The target was a phospholipase/carboxylesterase/thioesterase domain-containing protein from Myxococcia.

Target sequence: MGACKPAPPAAEMPGEPEVKSFVFKHDGIVRDVGIFDPSPEAAEASRPLVMVLHGGLGDDDDTVALSFGKLNRLAAEDGFLVAYPSGVGGHWNDGRNVQRYVAQRERVRDVDFLTKLVDELAQEHNADLDAVFFVGVSDGAMMAHRFACERTAKLRAFAAVIGAMPYNVARRSSRCGREPLSVLMINGTEDPIVPWEGGVVQFDEQKLGRVLSPERTFDFWKRHNGCEDVELSMIPDFVPSDGTRIERRKATGCRGETKVELFAVRGAGHTWPSGWQYLPESMVGTISKDIDAAVAAWRFFQSTL

Starting minibinder sequence: MRRRRRRGRFSREEEEFALAVLRYYLRKYMPSFSPEEVDRLARKLYDELGGGYTEEEYRRIVKFMGAFLS

Co-folded model of the target and the binder:
């Protein structure tokens, strides 16, 4: 059975406000940042901020719109800001210490960059500093784990999709803040790039550093938040033909009424649920349509407000 | 053996175009890859995607792939 060729989606969604670009200088480096502000003229009240951390090489409004266009629609509906900062050389210094990545080799201070960017968006766009959320995909998910550890009090919650905590971040966890925070993880069990069992991240025979397994990453945040128990459930199989099922692992009894959850997407690969099958299944695995990852992330964030 | 008679649909000219375009955008969007790695990945991508895309379509595929890879 041959799959249809992937067709690139359009660059913009018709009838929606555009992502605007600006530059932010940090540490002598010019950083490109996209901002989606659905109601700039109605900015009397502060609004939640969702910071989207791309995977490798993101930073173009086309890619941002295609990957997270649903977040922009939710932002317009529910009244929040979405920011799309760019990594250096297409990557984040997420703590994996991958020498081929300029951001990691040159020790770019991305935690400080994102901290100062949040403060800038609070000042210039009236972002609510008490409702700051990160969504990360792939190495952006790894960067979200690093940021959450090192600047715990700066985030109300984050969602990490198809990435896990870098081994070096976990190994140096004494550097993490002590505040609890809410965490959502979404990981495919058949991911050929970020293995479900953890260990070496690989693409095209390149070894791209080490991560904890998603289950050990979940356990890290469960312990961090002082959670007492774990509940398991199955998300309804809305699209049985995609061959995936989603197990929800939810830590309960956590300090500060925080939430720690792992969606184990059984049968899925290195894919954004209900997103684009951006490469053939033979290269990146299957995409689940049983949830929409953008909707799941925003609903999770709302539940913390 | 089921040889891919469908794979013979793409001319050498279409293949050469696709590989040139894929190499160009892989270099642009994945600067951490060496020229040898780019050549290998371009071949792998062409073998999986085939011909029939415009330059802009290949560009967007490579760019979007980068946004989701580690």
């Amino acid at each position: 059975m041959g799959a249809c060729k992937p067709a690139p989606p359009a660059a913009e969604m018709p009838g929606e406000p555009e992502v605007k670009s600006f530059v932010f200088k940090h540490d002598g480096i010019v950083r490109d940042v996209g901002i989606f502000d659905p109601s700039p003229e109605a900015a009397e009240a502060s609004r939640p901020l969702v910071m989207v951390l791309h995977g490798g090489l993101g930073d173009d409004d086309d890619t941002v719109a295609l990957s997270f266009g649903k977040l922009n629609r939710l932002a317009a509906e529910d009244g929040f800001l979405v920011a799309y900062p760019s990594g250096v050389g297409g990557h984040w210094n997420d703590g994996r210490n991958v020498q081929r990545y300029v951001a990691q080799r040159e020790r770019v201070r991305d935690v400080d960059f994102l901290t100062k960017l949040v403060d800038e968006l609070a000042q210039e766009h009236n972002a609510d500093l008490d409702a700051v959320f990160f969504v990360g995909v792939s190495d952006g998910a790894m960067m979200a784990h690093r940021f959450a550890c090192e600047r715990t009090a700066k985030l109300r919650a984050f969602a990490a999709v198809i990435g896990a905590m870098p081994y070096n971040v976990a190994r140096r966890s004494s550097r993490c803040g002590r505040e609890p925070l809410s965490v959502l993880m979404i990981n495919g069990t058949e991911d050929p790039i970020v293995p479900w069992e953890g260990g070496v991240v690989q693409f095209d025979e390149q070894k791209l550093g080490r991560v904890l397994s998603p289950e050990r990453t979940f356990d890290f945040w469960k312990r961090h938040n002082g959670c007492e128990d774990v509940e398991l459930s199955m998300i309804p199989d809305f699209v049985p033909s995609d061959g995936t099922r989603i197990e929800r692992r939810k830590a309960t009894g956590c300090r500060g009424e925080t939430k720690v959850e792992l969606f184990a997407v059984r049968g899925a690969g290195h894919t954004w649920p209900s997103g684009w099958q951006y490469l053939p299944e033979s290269m990146v695995g299957t995409i689940s349509k049983d949830i929409d990852a953008a909707v799941a992330a925003w609903r999770f964030f709302q539940s913390t407000l | 053996m089921r040889r891919r008679r469908r794979r013979g649909r793409f001319s050498r000219e279409e293949e050469e175009f696709a590989l040139a375009v894929l190499r160009y955008y892989l270099r642009k969007y994945m600067p951490s890859f060496s020229p040898e790695e780019v050549d290998r990945l371009a071949r792998k991508l062409y073998d999986e995607l085939g011909g029939g895309y415009t330059e802009e379509e290949y560009r967007r595929i490579v760019k979007f792939m980068g946004a989701f890879l580690s």

None of these binders was made or tested; their structures and binding effects are all predictions.

## Design 1: Leu45Phe + Tyr53Ala

With Leu45Phe + Tyr53Ala, the binder was predicted to hold the target more loosely than the starting sequence, which stayed as the template, the best design so far. Leu45, in the binder's second helix, had rested against target Met283, and loop residue Tyr53 against target Lys5. The variant could not be placed reliably, leaving its contacts unknown.

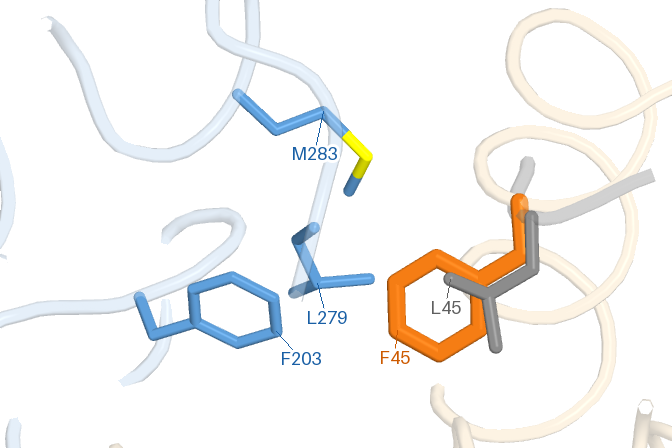
Leu45Phe beside target Phe203, Leu279 and Met283, with the old side chain gray, the new one orange and target residues blue. The close-ups each come from a single predicted structure, whose polar contacts are dashed; the discussion ignores those that don't recur across predictions.

## Design 2: Leu41Asn + Leu49Arg

Making Leu41Asn + Leu49Arg in the template sent predicted binding down. In the second helix, Leu41 had leaned on target Phe203, whereas polar Asn41 found no lasting partner. Arg49 exchanged leucine's contact with target Pro6 for one with Met283 and a salt bridge to Asp204. The binder also sat differently, so these gains belonged to another arrangement.

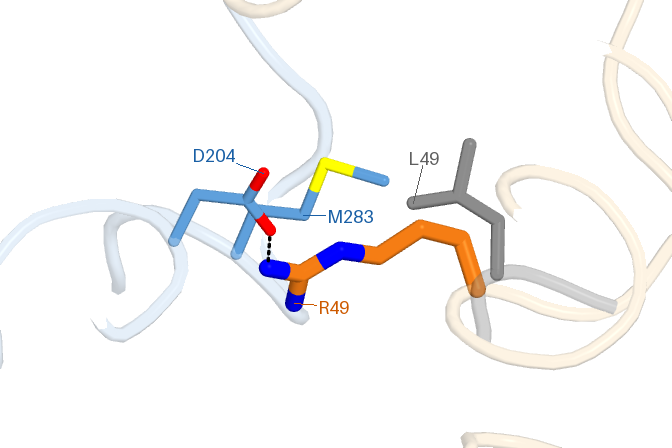
Leu49Arg near target Asp204 and Met283, with the old binder laid onto the new pose.

## Design 3: Lys63Met + Phe64Leu

Calculations indicated that Lys63Met + Phe64Leu was roughly neutral toward complex formation. In the third helix, Met63 traded a salt bridge to target Asp60 for contact with Leu57 and Thr63, while binder Arg59 picked up Asp60, perhaps compensating. Phe64 had touched target Leu66, Ser67, Trp276 and Tyr278; the smaller leucine kept only Tyr278. The template was unchanged.

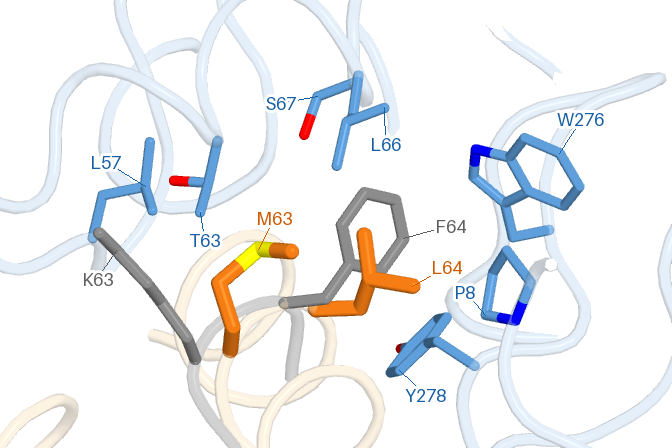
Lys63Met + Phe64Leu among target Leu57, Thr63, Leu66, Trp276 and Tyr278.

## Design 4: Tyr29Leu + Arg40Val

The expectation for Tyr29Leu + Arg40Val was weaker binding. Tyr29, in the binder's first helix, had only grazed target Leu57, while Arg40 in the second formed a salt bridge with target Asp204. Valine cannot supply that charge, a plausible cost, although no dependable structure emerged to show it.

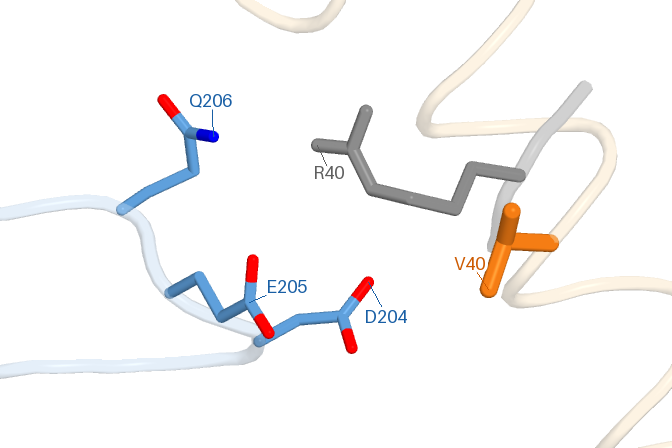
Arg40Val beside target Asp204, Glu205 and Gln206.

## Design 5: Glu48Gly + Arg60Gln

Glu48Gly + Arg60Gln amounted to a roughly neutral change in predicted binding. Glu48 had hydrogen-bonded to target Ser282 and touched Met283; glycine merely brushed Pro280. Gln60 stayed against target Pro8 but lost arginine's salt bridge to Asp62. Binder Lys63 gained a bridge to that aspartate, which may have softened the loss. Neither mutation was kept.

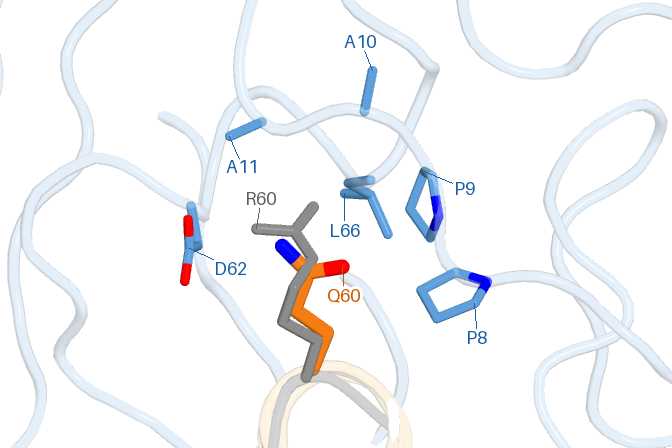
Arg60Gln near target Pro8, Pro9, Asp62 and Leu66.

## Design 6: Tyr29Phe + Leu45Arg

Once it carried Tyr29Phe + Leu45Arg, the binder was predicted to bind far more loosely. The first mutation removed a hydroxyl from a residue that scarcely reached target Leu57. The second put a charge where leucine had met the greasy side chain of target Met283. That seemed the likelier problem, but the variant's placement was too uncertain to tell.

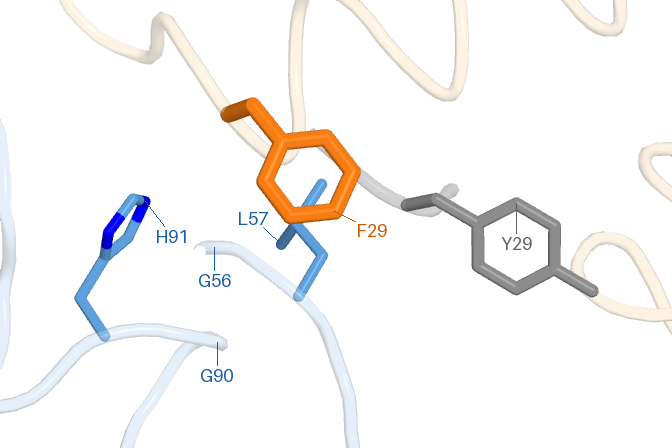
Tyr29Phe near target Gly56, Leu57 and His91, with the variant laid onto the earlier design's pose.

## Design 7: Leu45Gln + Tyr53Phe

When Leu45Gln + Tyr53Phe went into the template, computed binding fell sharply. Glutamine brought a polar amide to the position facing target Met283, and phenylalanine removed the hydroxyl from the ring beside target Lys5. No trustworthy complex resulted. Alongside the arginine variant, this suggested that binder position 45 was a poor home for polar groups.

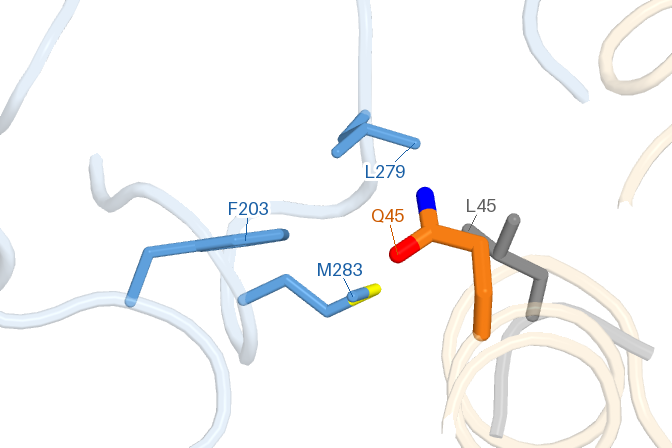
Leu45Gln near target Phe203, Leu279 and Met283, with the variant laid onto the earlier design's pose.

## Design 8: Glu48Asp + Tyr53Leu

The calculations suggested that Glu48Asp + Tyr53Leu disfavored complex formation. Aspartate shortened the side chain that had reached target Ser282, and leucine replaced the ring lying against target Lys5. The new contacts could not be established. Since binder position 48 had tolerated glycine, suspicion fell more on losing Tyr53.

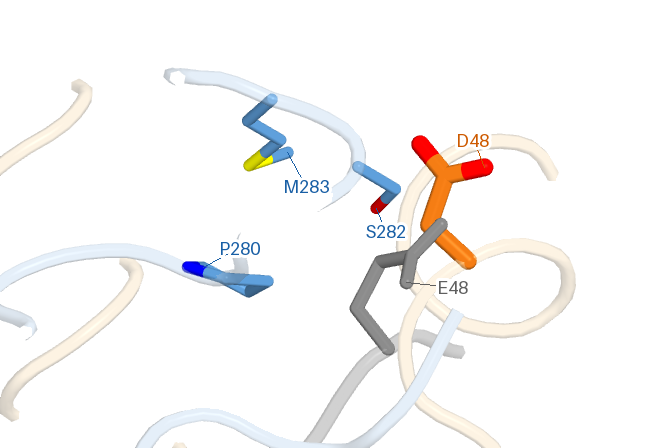
Glu48Asp beside target Pro280, Ser282 and Met283.

## Design 9: Gly66Ala + Leu69Ile

The prediction was that Gly66Ala + Leu69Ile strengthened binding greatly. Ala66, late in the third helix, retained the backbone hydrogen bond to target Gly56. In the binder's tail, Leu69 had bonded to that same glycine and touched target Phe203; Ile69 dropped the bond but nestled among Ile193, Phe203 and Tyr278.

Alanine favors helices more than glycine does, and isoleucine's branching may have fitted this hydrophobic patch better. Either could have outweighed the losses, which included binder Ala67's bond to target Gly56. Both mutations entered the template.

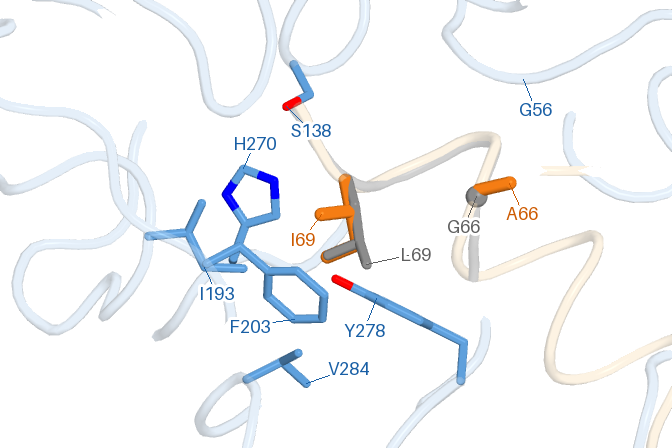
Gly66Ala + Leu69Ile with target Gly56, Ile193, Phe203 and Tyr278.

## Design 10: Lys28Phe + Leu45Phe

On the new template, Lys28Phe + Leu45Phe was a large downgrade to modelled binding. Lys28 had skimmed target Leu57, and Phe28 made no consistent contact. Phe45 kept leucine's partner, target Met283, and added Phe203 and Leu279. Binder Phe64 lost touch with target Thr63, but the contacts did not explain so large a decline.

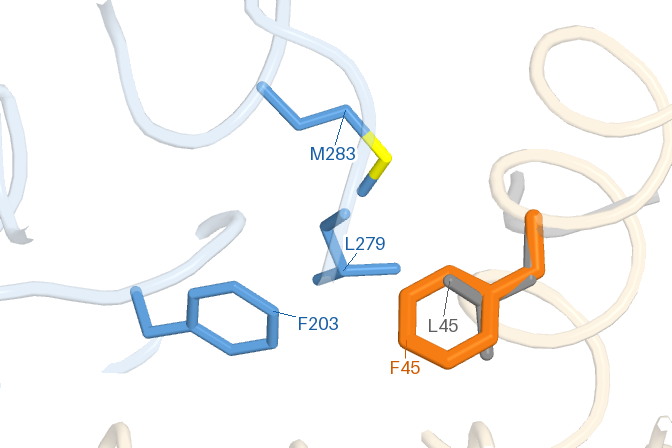
Leu45Phe against target Phe203, Leu279 and Met283.

## Design 11: Leu41Tyr + Ser70Gly

With Leu41Tyr + Ser70Gly in place, the binder's predicted grip was much looser. Tyr41 preserved contact with target Phe203 and Asp204 and reached Met283 too. Gly70, the binder's last residue, kept serine's backbone hydrogen bond to target Tyr101. Little was visibly lost, so crowding by the ring or a floppier tail remained only possibilities.

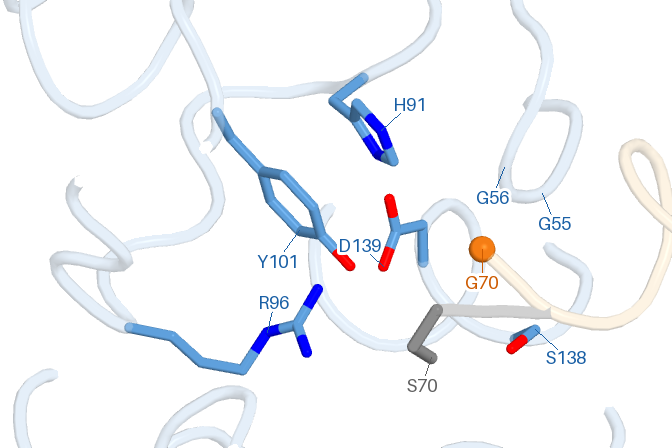
Ser70Gly near target Arg96, Tyr101, Ser138 and Asp139.

## Design 12: Arg40Phe + Ala66Ile

Introducing Arg40Phe + Ala66Ile drove predicted binding steeply down. Phenylalanine could not reproduce Arg40's salt bridge to target Asp204, and isoleucine added branched bulk where the binder's backbone had bonded to target Gly56. Either might have hurt, and no reliable arrangement emerged for inspection.

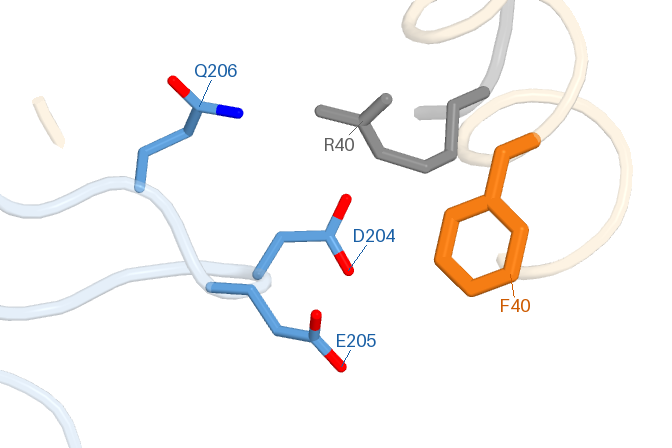
Arg40Phe beside target Asp204, Glu205 and Gln206.

## Design 13: Tyr53Trp + Ala67Gly

By calculation, Tyr53Trp + Ala67Gly strongly disfavored complex formation. Trp53 lay against target Lys5 and Pro6, just as tyrosine had in the template. Gly67, however, lost alanine's backbone hydrogen bond to target Gly55 and only brushed that loop. Glycine may have loosened the end of the third helix, though tryptophan could not be cleared of blame.

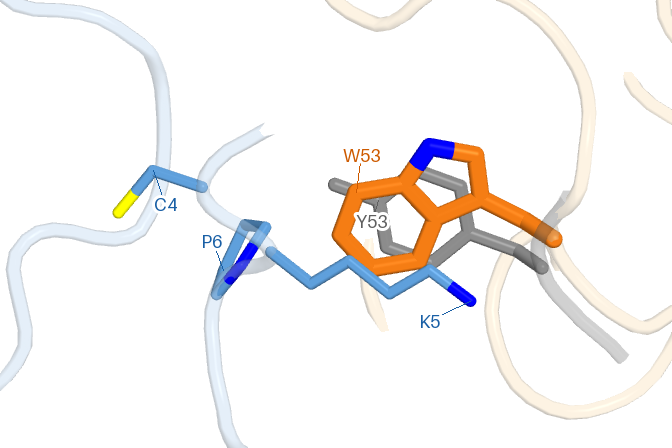
Tyr53Trp alongside target Cys4, Lys5 and Pro6.

## Design 14: Glu37Met + Met65Gln

Glu37Met + Met65Gln was expected to weaken binding severely. Glu37, in the second helix, had formed a salt bridge with target Arg100 and touched Gln206, while Met65 in the third rested on target Leu279. The mutations removed a complementary charge and made a hydrophobic side chain polar. Both were plausible costs, but the variant's position stayed unresolved.

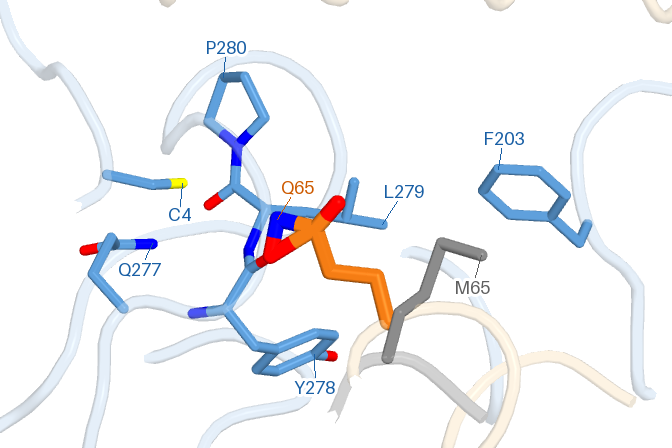
Met65Gln near target Phe203, Tyr278, Leu279 and Pro280.

## Design 15: Ala67Ile + Ser70Pro

Ala67Ile + Ser70Pro came out as an upgrade to predicted binding. Ile67 kept the backbone hydrogen bond to target Gly55 and also pressed against that residue. Pro70 maintained the backbone bond to target Tyr101 while settling among Ser138, Asp139, Met142, Ile193 and Val201.

Proline's ring may have filled this partly hydrophobic recess and stiffened the tail, although its share could not be separated from isoleucine's. Nearby, binder Ile69 gave up target Ile193 and Tyr278, and binder Phe64 regained that tyrosine. Both mutations were carried into the template.

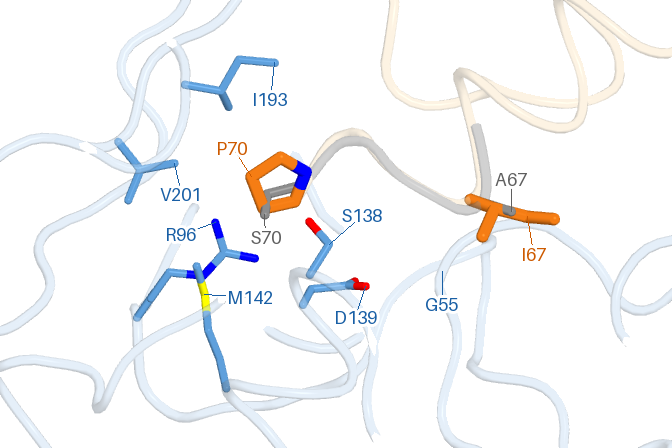
Ala67Ile + Ser70Pro among target Gly55, Ser138, Met142, Ile193 and Val201.

## Design 16: Arg60Tyr + Ile67Asn

Once Arg60Tyr + Ile67Asn was introduced, the modelled binder held on more loosely than the updated template. Arg60 had touched target Met13 and paired with Asp62; tyrosine met Pro9 instead. Asn67 moved its backbone hydrogen bond from target Gly55 to Gly56 and lost isoleucine's snug contact. The earlier tolerance of uncharged Gln60 pointed tentatively to position 67.

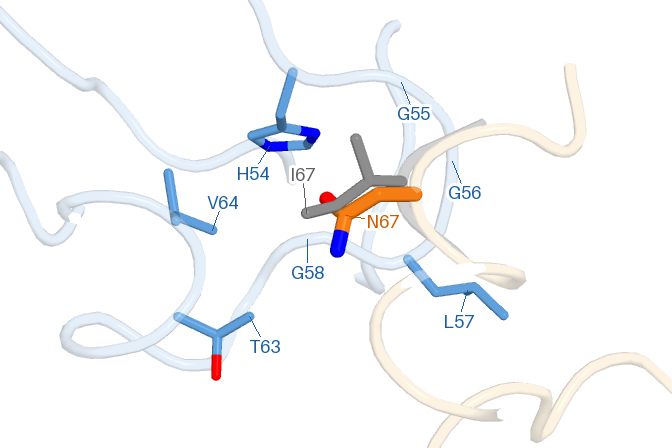
Ile67Asn beside target His54, Gly55, Gly56 and Leu57.

## Design 17: Glu48Lys + Phe68Tyr

When Glu48Lys + Phe68Tyr was made, predicted binding stayed about level. Lys48 lost the hydrogen bond to target Ser282 but still touched Met283. Tyr68 retained backbone bonds to target Ser138 and His270 and contact with Val137, Trp272 and Tyr278. It gained a hydrogen bond to target Ser67's backbone while losing Leu66, Ile162 and Thr271, possibly an even trade. The template stood.

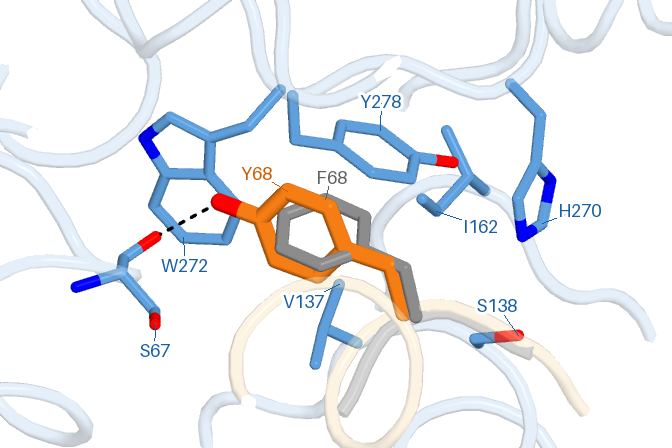
Phe68Tyr among target Ser67, Val137, His270, Trp272 and Tyr278.

## The final binder

The best overall was Design 15, carrying Gly66Ala + Ala67Ile + Leu69Ile + Ser70Pro. It was predicted to bind far better than the start, with a confidently modelled interface.

Final sequence: MRRRRRRGRFSREEEEFALAVLRYYLRKYMPSFSPEEVDRLARKLYDELGGGYTEEEYRRIVKFMAIFIP

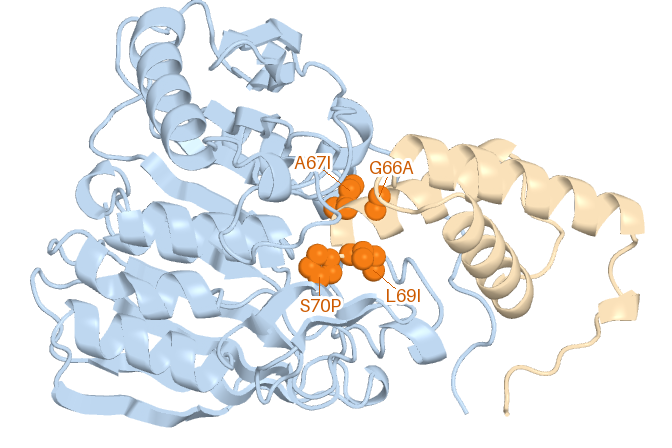
The whole final complex, with the target pale blue, the binder pale orange and side chains that differ from the start as orange spheres.

## What this target wants

The predictions favored a hydrophobic, conformationally restrained end to the binder: small Ala66, Ile67 against target Gly55, an aromatic ring at 68 beside target Trp272 and Tyr278, Ile69 on target Phe203, and Pro70 near target Met142 and Ile193. Backbone hydrogen bonds to target Gly55, Tyr101, Ser138 and His270 anchored this stretch. Designs with isoleucine at 66, asparagine at 67, or glycine at 67 or 70 fared worse.

Elsewhere, they favored keeping binder Leu41, Leu45 and Met65 on the hydrophobic surface of target Phe203, Leu279 and Met283, and binder Tyr53 beside target Lys5 and Pro6. Polar replacements on that surface accompanied declines, as did aromatic ones at 41 and 45, despite extra contacts. The salt bridges from binder Glu37 to target Arg100 and binder Arg40 to target Asp204 also looked worth preserving, while binder positions 48, 60, 63 and 64 accepted some substitutions. Because every mutation came with a partner, these preferences for individual positions remain inferences.